Side-chain changes in a nanobody against Steinernema Mpv17

The target was the mitochondrial inner membrane protein Mpv17 from Steinernema: MSALLKAYQRLMQRYPFPTQVLSAGILAASGDAFCQLLIQRNPKYDFVRTARFFGATVCVVAPLQTRWFRFLERHVNSRSAKIISPVKRVIVDQAFGAPFFNTLFLFSLASLEHRKVSTATHIVQHQIGPVLLANYKLWPFVQLFNFYVVPLHYRIVLLQFVGIFWNAYISYATQNRIMA

The starting nanobody, numbered sequentially rather than by an antibody scheme: QVQLQESGGGLVQAGGSLRLSCAASERISSNYLMGWFRQGPGKEREFAAAILWNDGNTYYADSVKGRFTISRDNDKNTVYLQMNSLKPDDTAVYYCAAIYRGSGTLYLKPEFLSYWGQGTQVTVSS

This is the structural model for those sequences.
Amino acid sequence: MSALLKAYQRLMQRYPFPTQVLSAGILAASGDAFCQLLIQRNPKYDFVRTARFFGATVCVVAPLQTRWFRFLERHVNSRSAKIISPVKRVIVDQAFGAPFFNTLFLFSLASLEHRKVSTATHIVQHQIGPVLLANYKLWPFVQLFNFYVVPLHYRIVLLQFVGIFWNAYISYATQNRIMA
Amino acid sequence: QVQLQESGGGLVQAGGSLRLSCAASERISSNYLMGWFRQGPGKEREFAAAILWNDGNTYYADSVKGRFTISRDNDKNTVYLQMNSLKPDDTAVYYCAAIYRGSGTLYLKPEFLSYWGQGTQVTVSS
Repeated sequence: MSALLKAYQRLMQRYPFPTQVLSAGILAASGDAFCQLLIQRNPKYDFVRTARFFGATVCVVAPLQTRWFRFLERHVNSRSAKIISPVKRVIVDQAFGAPFFNTLFLFSLASLEHRKVSTATHIVQHQIGPVLLANYKLWPFVQLFNFYVVPLHYRIVLLQFVGIFWNAYISYATQNRIMA
Repeated sequence: QVQLQESGGGLVQAGGSLRLSCAASERISSNYLMGWFRQGPGKEREFAAAILWNDGNTYYADSVKGRFTISRDNDKNTVYLQMNSLKPDDTAVYYCAAIYRGSGTLYLKPEFLSYWGQGTQVTVSS
């Protein structure tokens, strides 16, 4: 455990952009795998579905989201109290980032599956409301808890652990469902 | 390219029964959904019933649940809709529809279906 954490930290220091993008892709794939194997318990595992989660994340969402978080870190600060800067970043991210990146991910998934923009748009319109509501119930509190309660050494571990379950929720909400 | 042909529509008295058939022009793979949509006079086309080819799971609109039964015959590439206890409100043009299922979420709305039949009229007199 400690050796794996140190290896990850070295990769993050040496290759921060590729490590972040690939980590996000692995989390998306892991969340979908968790949903297929443990929540839905499908008799056949769908590798194409997992590949779409990984591909949408690695090719579209994660590169943009990594740059978005770098923008927040550089430009959204409290000069008088650095301890308040995480609150400001969470507020800005949840107000603008969450709607944009959730929509982008849902659209990327739908587009990869259906290969038609009009169909993908209709799917996203049905999905974005519940997804955003779930996002606002979870992520602001997880991020604040992580910054103010969790020891610095374990903050990445908590976010990645929660991230697996978030991706499993997205998989459950968007995949292998028939909706009337 | 899948072509769909409906049959079995007609005139029936309220409380009566009809069975609709929909034959596909080529062998349906296990990853297809087939079903029925209907359009009443002056109304939008709406979902009625559907069946997944691979496991036979069925889906029904609330308005027909308990009265309609959908089934399939793999050997004939045909899906059947048994309509019992028909009401005048069931009067509509019934369309057979199909789509390759994939693994994502499929909404049972007309804009998400890929293949359509020409429709068959069902009229339920009071």

All structures and binding outcomes here were computer predictions, not lab measurements.

In the first step, the nanobody's Ser103Arg/Thr105Ile/Leu106Trp variant showed reduced predicted binding. All three changes added bulk to CDR3, but neither this variant nor the starting sequence could be placed reliably on the target, so contacts offered no explanation. The start remained the working design.

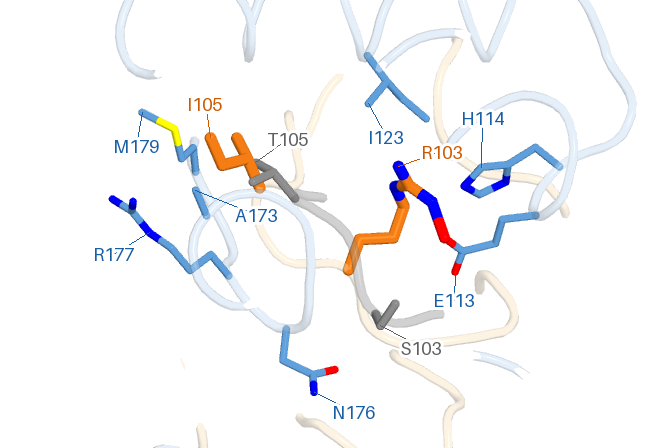
Thr105Ile and Ser103Arg near target Glu113, Asn176 and Met179, with the old binder laid onto the new pose, old side chains in gray, new ones in orange and target residues in blue. In every panel, a dashed line is a polar contact in that particular model; some don't hold up in repeat predictions, and the text doesn't count them.

Versus the working design, Ser103Gly/Leu106Gly/Leu108Tyr was predicted to be the weaker binder. The glycines removed side chains and would tend to loosen CDR3, while the tyrosine added a ring. The pose stayed uncertain, and the changes were dropped.

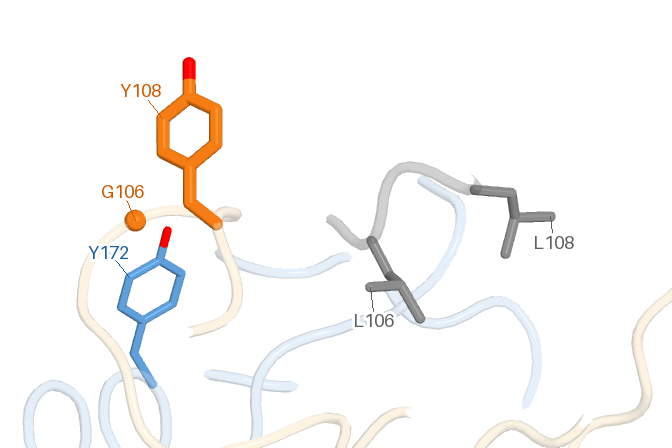
Leu108Tyr and Leu106Gly with target Tyr172, the old binder laid onto the new pose.

The Tyr59Ile/Tyr107Phe changes hurt binding in the model. They took an aromatic ring from CDR2 and a hydroxyl from each of CDR2 and CDR3. Without a dependable complex, the loss could not be traced to either position.

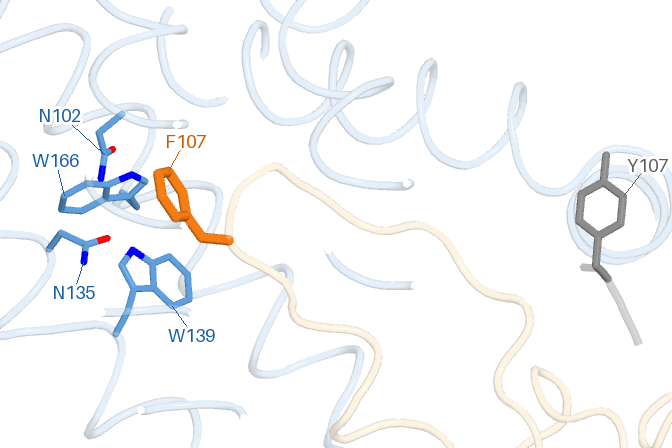
Tyr107Phe with target Asn102, Asn135, Trp139 and Trp166, the old binder laid onto the new pose.

Per the model, Ser103Thr/Thr105Gln probably lowered affinity. Both CDR3 positions stayed polar and grew somewhat, but again no trustworthy binding mode emerged.

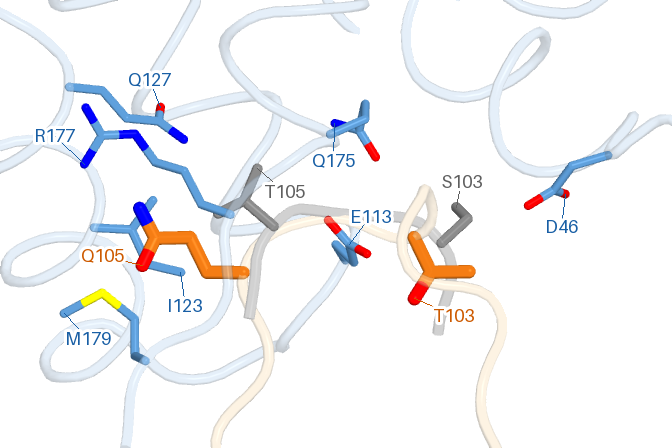
Thr105Gln and Ser103Thr with target residues including Glu113, Gln175 and Arg177.

The Leu33Ile/Thr105Arg/Glu111Asp variant came out impaired in computed binding. It combined a branched side chain in CDR1 with a new positive charge and a shorter acid in CDR3. Its placement was also unresolved, so the start was kept.

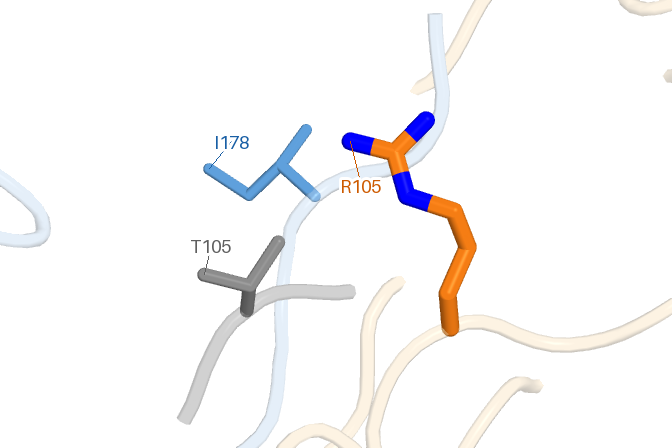
Thr105Arg with target Ile178, the old binder laid onto the new pose.

The Arg101Lys/Gly104Tyr mutant was expected to bind more avidly, and it became the working design. A credible complex now appeared. In CDR3, Lys101 hydrogen-bonded to target Asn176 and lay against Ile178. Tyr104 nestled among target Ala110, Glu113, His114, Ile123 and Gln127, with its backbone hydrogen-bonded to Glu113. Filling space that glycine could not may have helped anchor the loop, although the two changes were not tested separately.

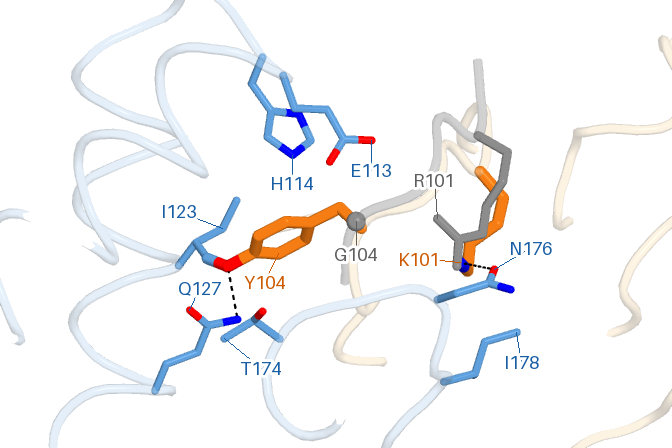
Gly104Tyr and Arg101Lys with target residues including Glu113, Ile123, Asn176 and Ile178.

The Leu52Phe/Tyr107Trp/Phe112His variant showed sharply reduced predicted binding and was set aside. In the working design, Leu52 in CDR2 only grazed target Ile178, Tyr107 rested on target His126, Gln127 and Met179, and Phe112 covered target His122, Ile123 and His126. The variant had no reliable pose. Crowding by the larger rings or the greater polarity of histidine could have been responsible.

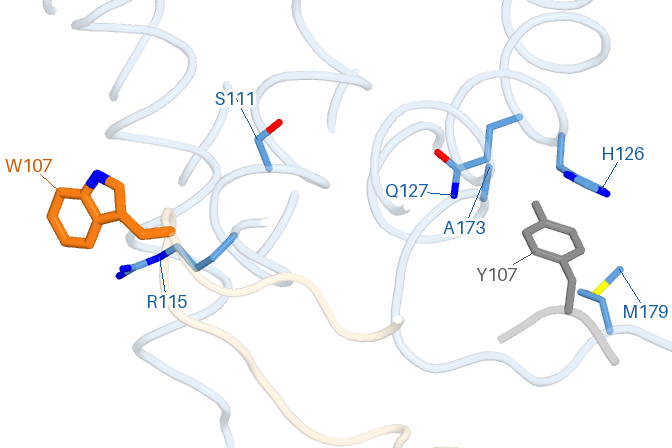
Tyr107Trp with target residues including His126, Gln127 and Met179, the variant laid onto the earlier design's pose.

Against the working design, Tyr104Thr was probably a much weaker binder. Threonine was too small to span the surface that the ring had covered, from target Ala110 to Gln127, and the model could no longer settle on a complex. In this background the pose apparently depended on the tyrosine, which was kept.

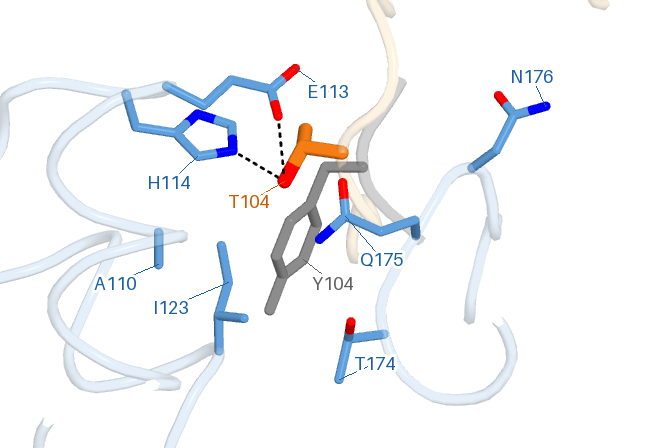
Tyr104Thr with target residues including Ala110, Glu113, His114 and Ile123.

The Tyr104Thr/Leu113Phe/Ser114Pro changes helped predicted binding greatly and gave the new working design. Thr104 hydrogen-bonded to target Glu113 through both backbone and side chain, and touched Ile123. Pro114 met target Lys116, where serine had made no lasting contact, while binder position 113 had no consistent partner before or after. Binder Ile99 gained target His114, Tyr100 leaned on target Glu113, and the Gly102 backbone bonded to that same glutamate. Lys101 lost its bond to target Asn176, and Thr105 its nonpolar contact with target Thr174.

Since Tyr104Thr alone had fared badly, the rescue came from Phe113, Pro114 or both. Proline restricts the backbone, so it may have held CDR3 in a shape that no longer needed a large anchor at 104.

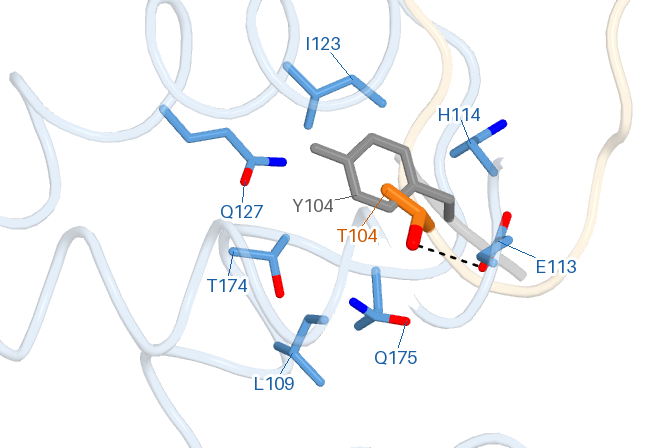
Tyr104Thr with target residues including Glu113, Ile123 and Thr174.

According to the model, Phe112Asp probably lowered affinity a great deal, so phenylalanine stayed. Its ring had lain across target His122, Ile123 and His126, with its backbone bonded to Thr119. Aspartate kept only a hydrogen bond to target His126. Binder Ser103 gained a bond to target Glu113, but Gly102 lost its own, and binder Leu33 and Tyr107 lost links to target Ile178 and Gln127, respectively. A small charged group was evidently a poor substitute for a broad nonpolar face on this helix.

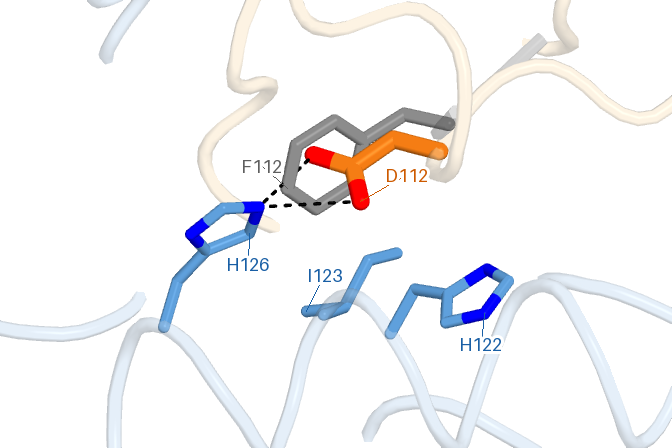
Phe112Asp with target His122, Ile123 and His126.

Binding-wise, Ser103Gly/Tyr107Val was predicted to be badly impaired. Ser103 had touched target Arg49 and hydrogen-bonded to Arg52 and Gln175, whereas glycine retained only the backbone bonds to target Glu113 and Asn176. Val107 still reached target His126, but lost the tyrosine's contact with Met179 and its hydrogen bond to Gln127. Each change removed a useful hydroxyl, which a new backbone bond from binder Thr104 to target Gln175 apparently could not offset. Neither was kept.

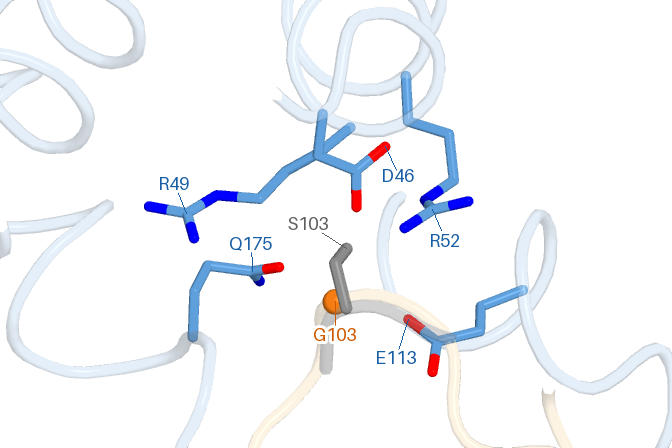
Ser103Gly with target Asp46, Arg49, Arg52, Glu113 and Gln175.

The Thr105Gln/Phe112Leu/Tyr115Trp mutant was expected to bind far less avidly than the working design. Thr105 had hydrogen-bonded to the target backbone at Thr174, Gln175 and Arg177. Glutamine kept the backbone pairing with target Thr174 but traded the rest for bonds to the Ala173 backbone and to Arg177. Leu112 missed target His126 and lost the bond to Thr119, and Trp115 gave up a faint contact with target Lys116. Gly102 and Tyr107 also lost their bonds to the target. With the damage so spread out, no one change could be blamed.

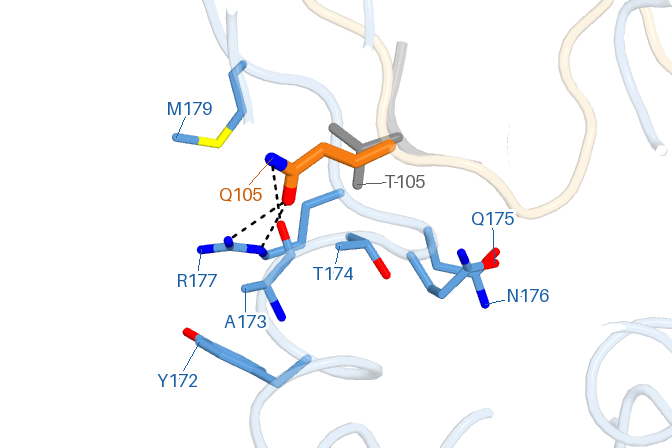
Thr105Gln with the target stretch from Tyr172 to Arg177, and Met179.

The Leu33Tyr/Tyr100Lys/Gly102Leu variant showed greatly reduced binding in the prediction. Tyr33 touched target Ile178 as leucine had. Lys100 lost the tyrosine's contact with target Glu113, forming no salt bridge despite its charge, and Leu102 pressed against that glutamate without glycine's backbone bond. Binder Ile99, Lys101 and Ser103 also slipped off target His114, Ile178 and Arg49, respectively, suggesting that this part of CDR3 had been displaced. The working design stood.

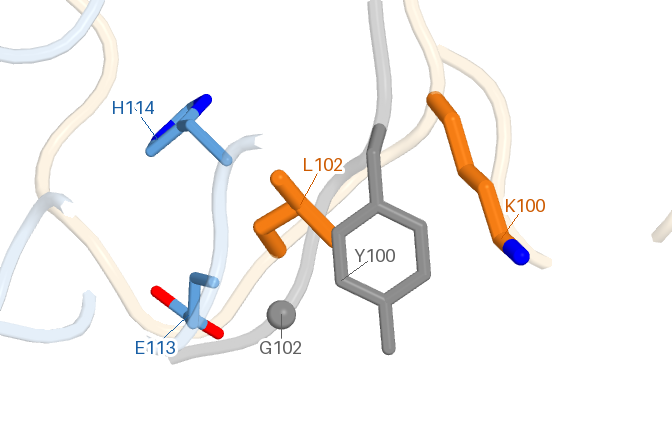
Gly102Leu and Tyr100Lys with target Glu113 and His114.

Compared with the working design, Leu106Ile/Leu108Phe/Phe112Tyr was predicted to be far weaker, and its pose became uncertain. The backbones of Leu106 and Leu108 had paired, strand-like, with the target's Arg177 to Met179 stretch, and the Leu108 side chain had sat against Ile178. Altered shapes might have disturbed that pairing, or the added hydroxyl at 112 might have fitted poorly by the target histidines.

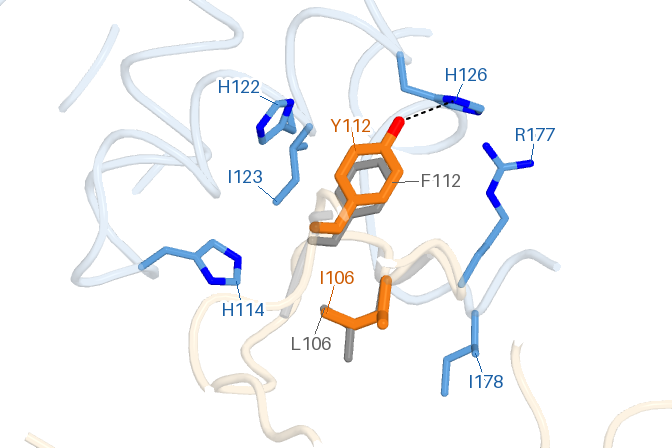
Phe112Tyr and Leu106Ile with target residues including His122, His126, Arg177 and Ile178.

The Tyr59Leu/Tyr100Trp/Thr105Ser changes hurt modelled binding severely and were discarded. Leu59 still met target Ile178, and Trp100 still met target Glu113. Ser105 kept threonine's hydrogen bonds but, lacking its methyl, no longer touched target Met179. Binder Ser103 and Thr104 gained bonds, while Leu33, Gly102 and Tyr107 lost interactions. These modest shifts did not readily explain so large a drop.

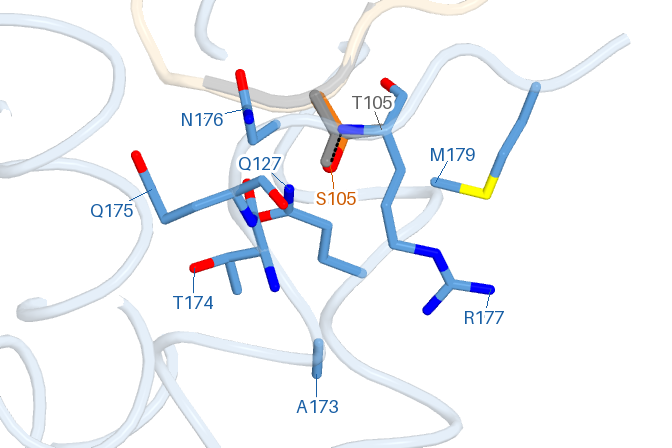
Thr105Ser with target residues including Thr174, Gln175, Arg177 and Met179.

Per the model, Thr104Gln probably boosted affinity, and it was carried into the working design. Glutamine kept the backbone bond to target Glu113 and the contact with Ile123. Its side chain lay along Glu113 instead of bonding to it, and reached the target backbone at Thr174 with a new hydrogen bond. The extra length seemed to let it bridge the target's helices and the start of its C-terminal tail.

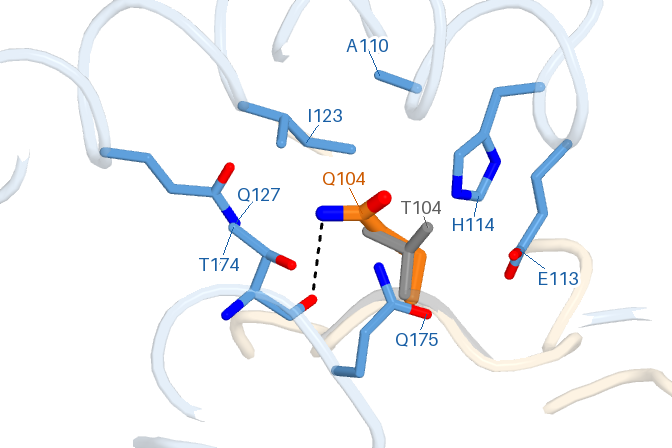
Thr104Gln with target residues including Glu113, Ile123 and Thr174.

For Tyr107Val/Glu111Tyr, predicted binding was impaired, and the changes were not kept. Tyr111 reproduced glutamate's contact and backbone bond with target His122, while Val107 again lost target Gln127 and Met179. Binder Gln104 switched to target Gln127, leaving Ile123 and Thr174, and Phe112 lost its bond to target Thr119. The contacts pointed more to the missing Tyr107 than to position 111, though that change was never made alone.

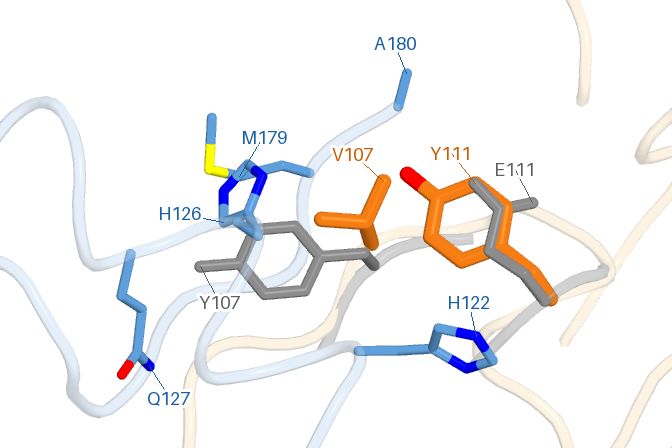
Tyr107Val and Glu111Tyr with target His122, His126, Gln127, Met179 and Ala180.

The Pro114Ile mutant was expected to bind much less avidly. Proline had rested against target Lys116, whereas isoleucine merely brushed target Thr119, and the backbone bond from binder Phe112 to that threonine disappeared. As both side chains are nonpolar, this supported the idea that proline's ring helped set the shape of the loop.

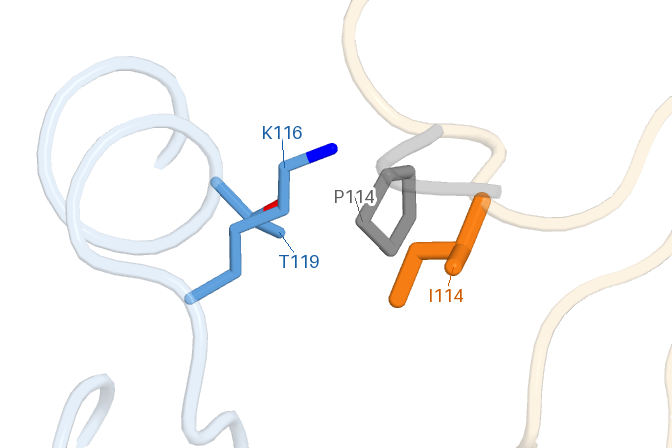
Pro114Ile with target Lys116 and Thr119.

The best design overall was therefore the Thr104Gln step, which carried Arg101Lys/Gly104Gln/Leu113Phe/Ser114Pro relative to the start. It had a confidently modelled interface and far better predicted binding.

Its sequence was: QVQLQESGGGLVQAGGSLRLSCAASERISSNYLMGWFRQGPGKEREFAAAILWNDGNTYYADSVKGRFTISRDNDKNTVYLQMNSLKPDDTAVYYCAAIYKGSQTLYLKPEFFPYWGQGTQVTVSS

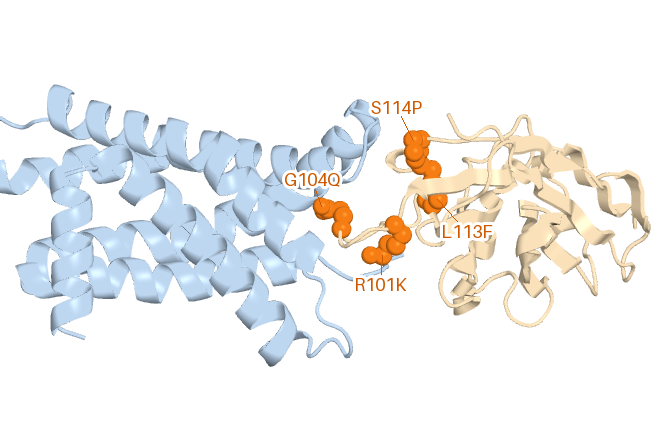
The whole final complex, with the target in pale blue, the binder in pale orange and the side chains that differ from the start as orange spheres.

The predictions favored a binder whose CDR3 gripped both the target's helical surface and its tail. Target Glu113 was held by the backbone of binder residues 102 to 104, with glycine at 102, a small hydroxyl at 103 for target Arg52 and Gln175, and a longer, neutral polar glutamine at 104. Binder Thr105, Leu106 and Leu108 paired with the tail's backbone, while Leu33, Leu52, Tyr59, Lys101 and Leu108 surrounded target Ile178. The target's His122, Ile123, His126 and Gln127 patch suited aromatic side chains, Phe112 for nonpolar cover and Tyr107 for cover plus a hydrogen bond, backed by proline at binder position 114.

The clearest things to avoid, from single changes, were an acid at 112, replacing Pro114 with isoleucine, and shrinking 104 without the Phe113/Pro114 pair in place. The predictions also disfavored shortening Tyr107, removing the Ser103 hydroxyl, adding bulk at 102 and replacing Thr105, but those were only ever tested in combination with other changes.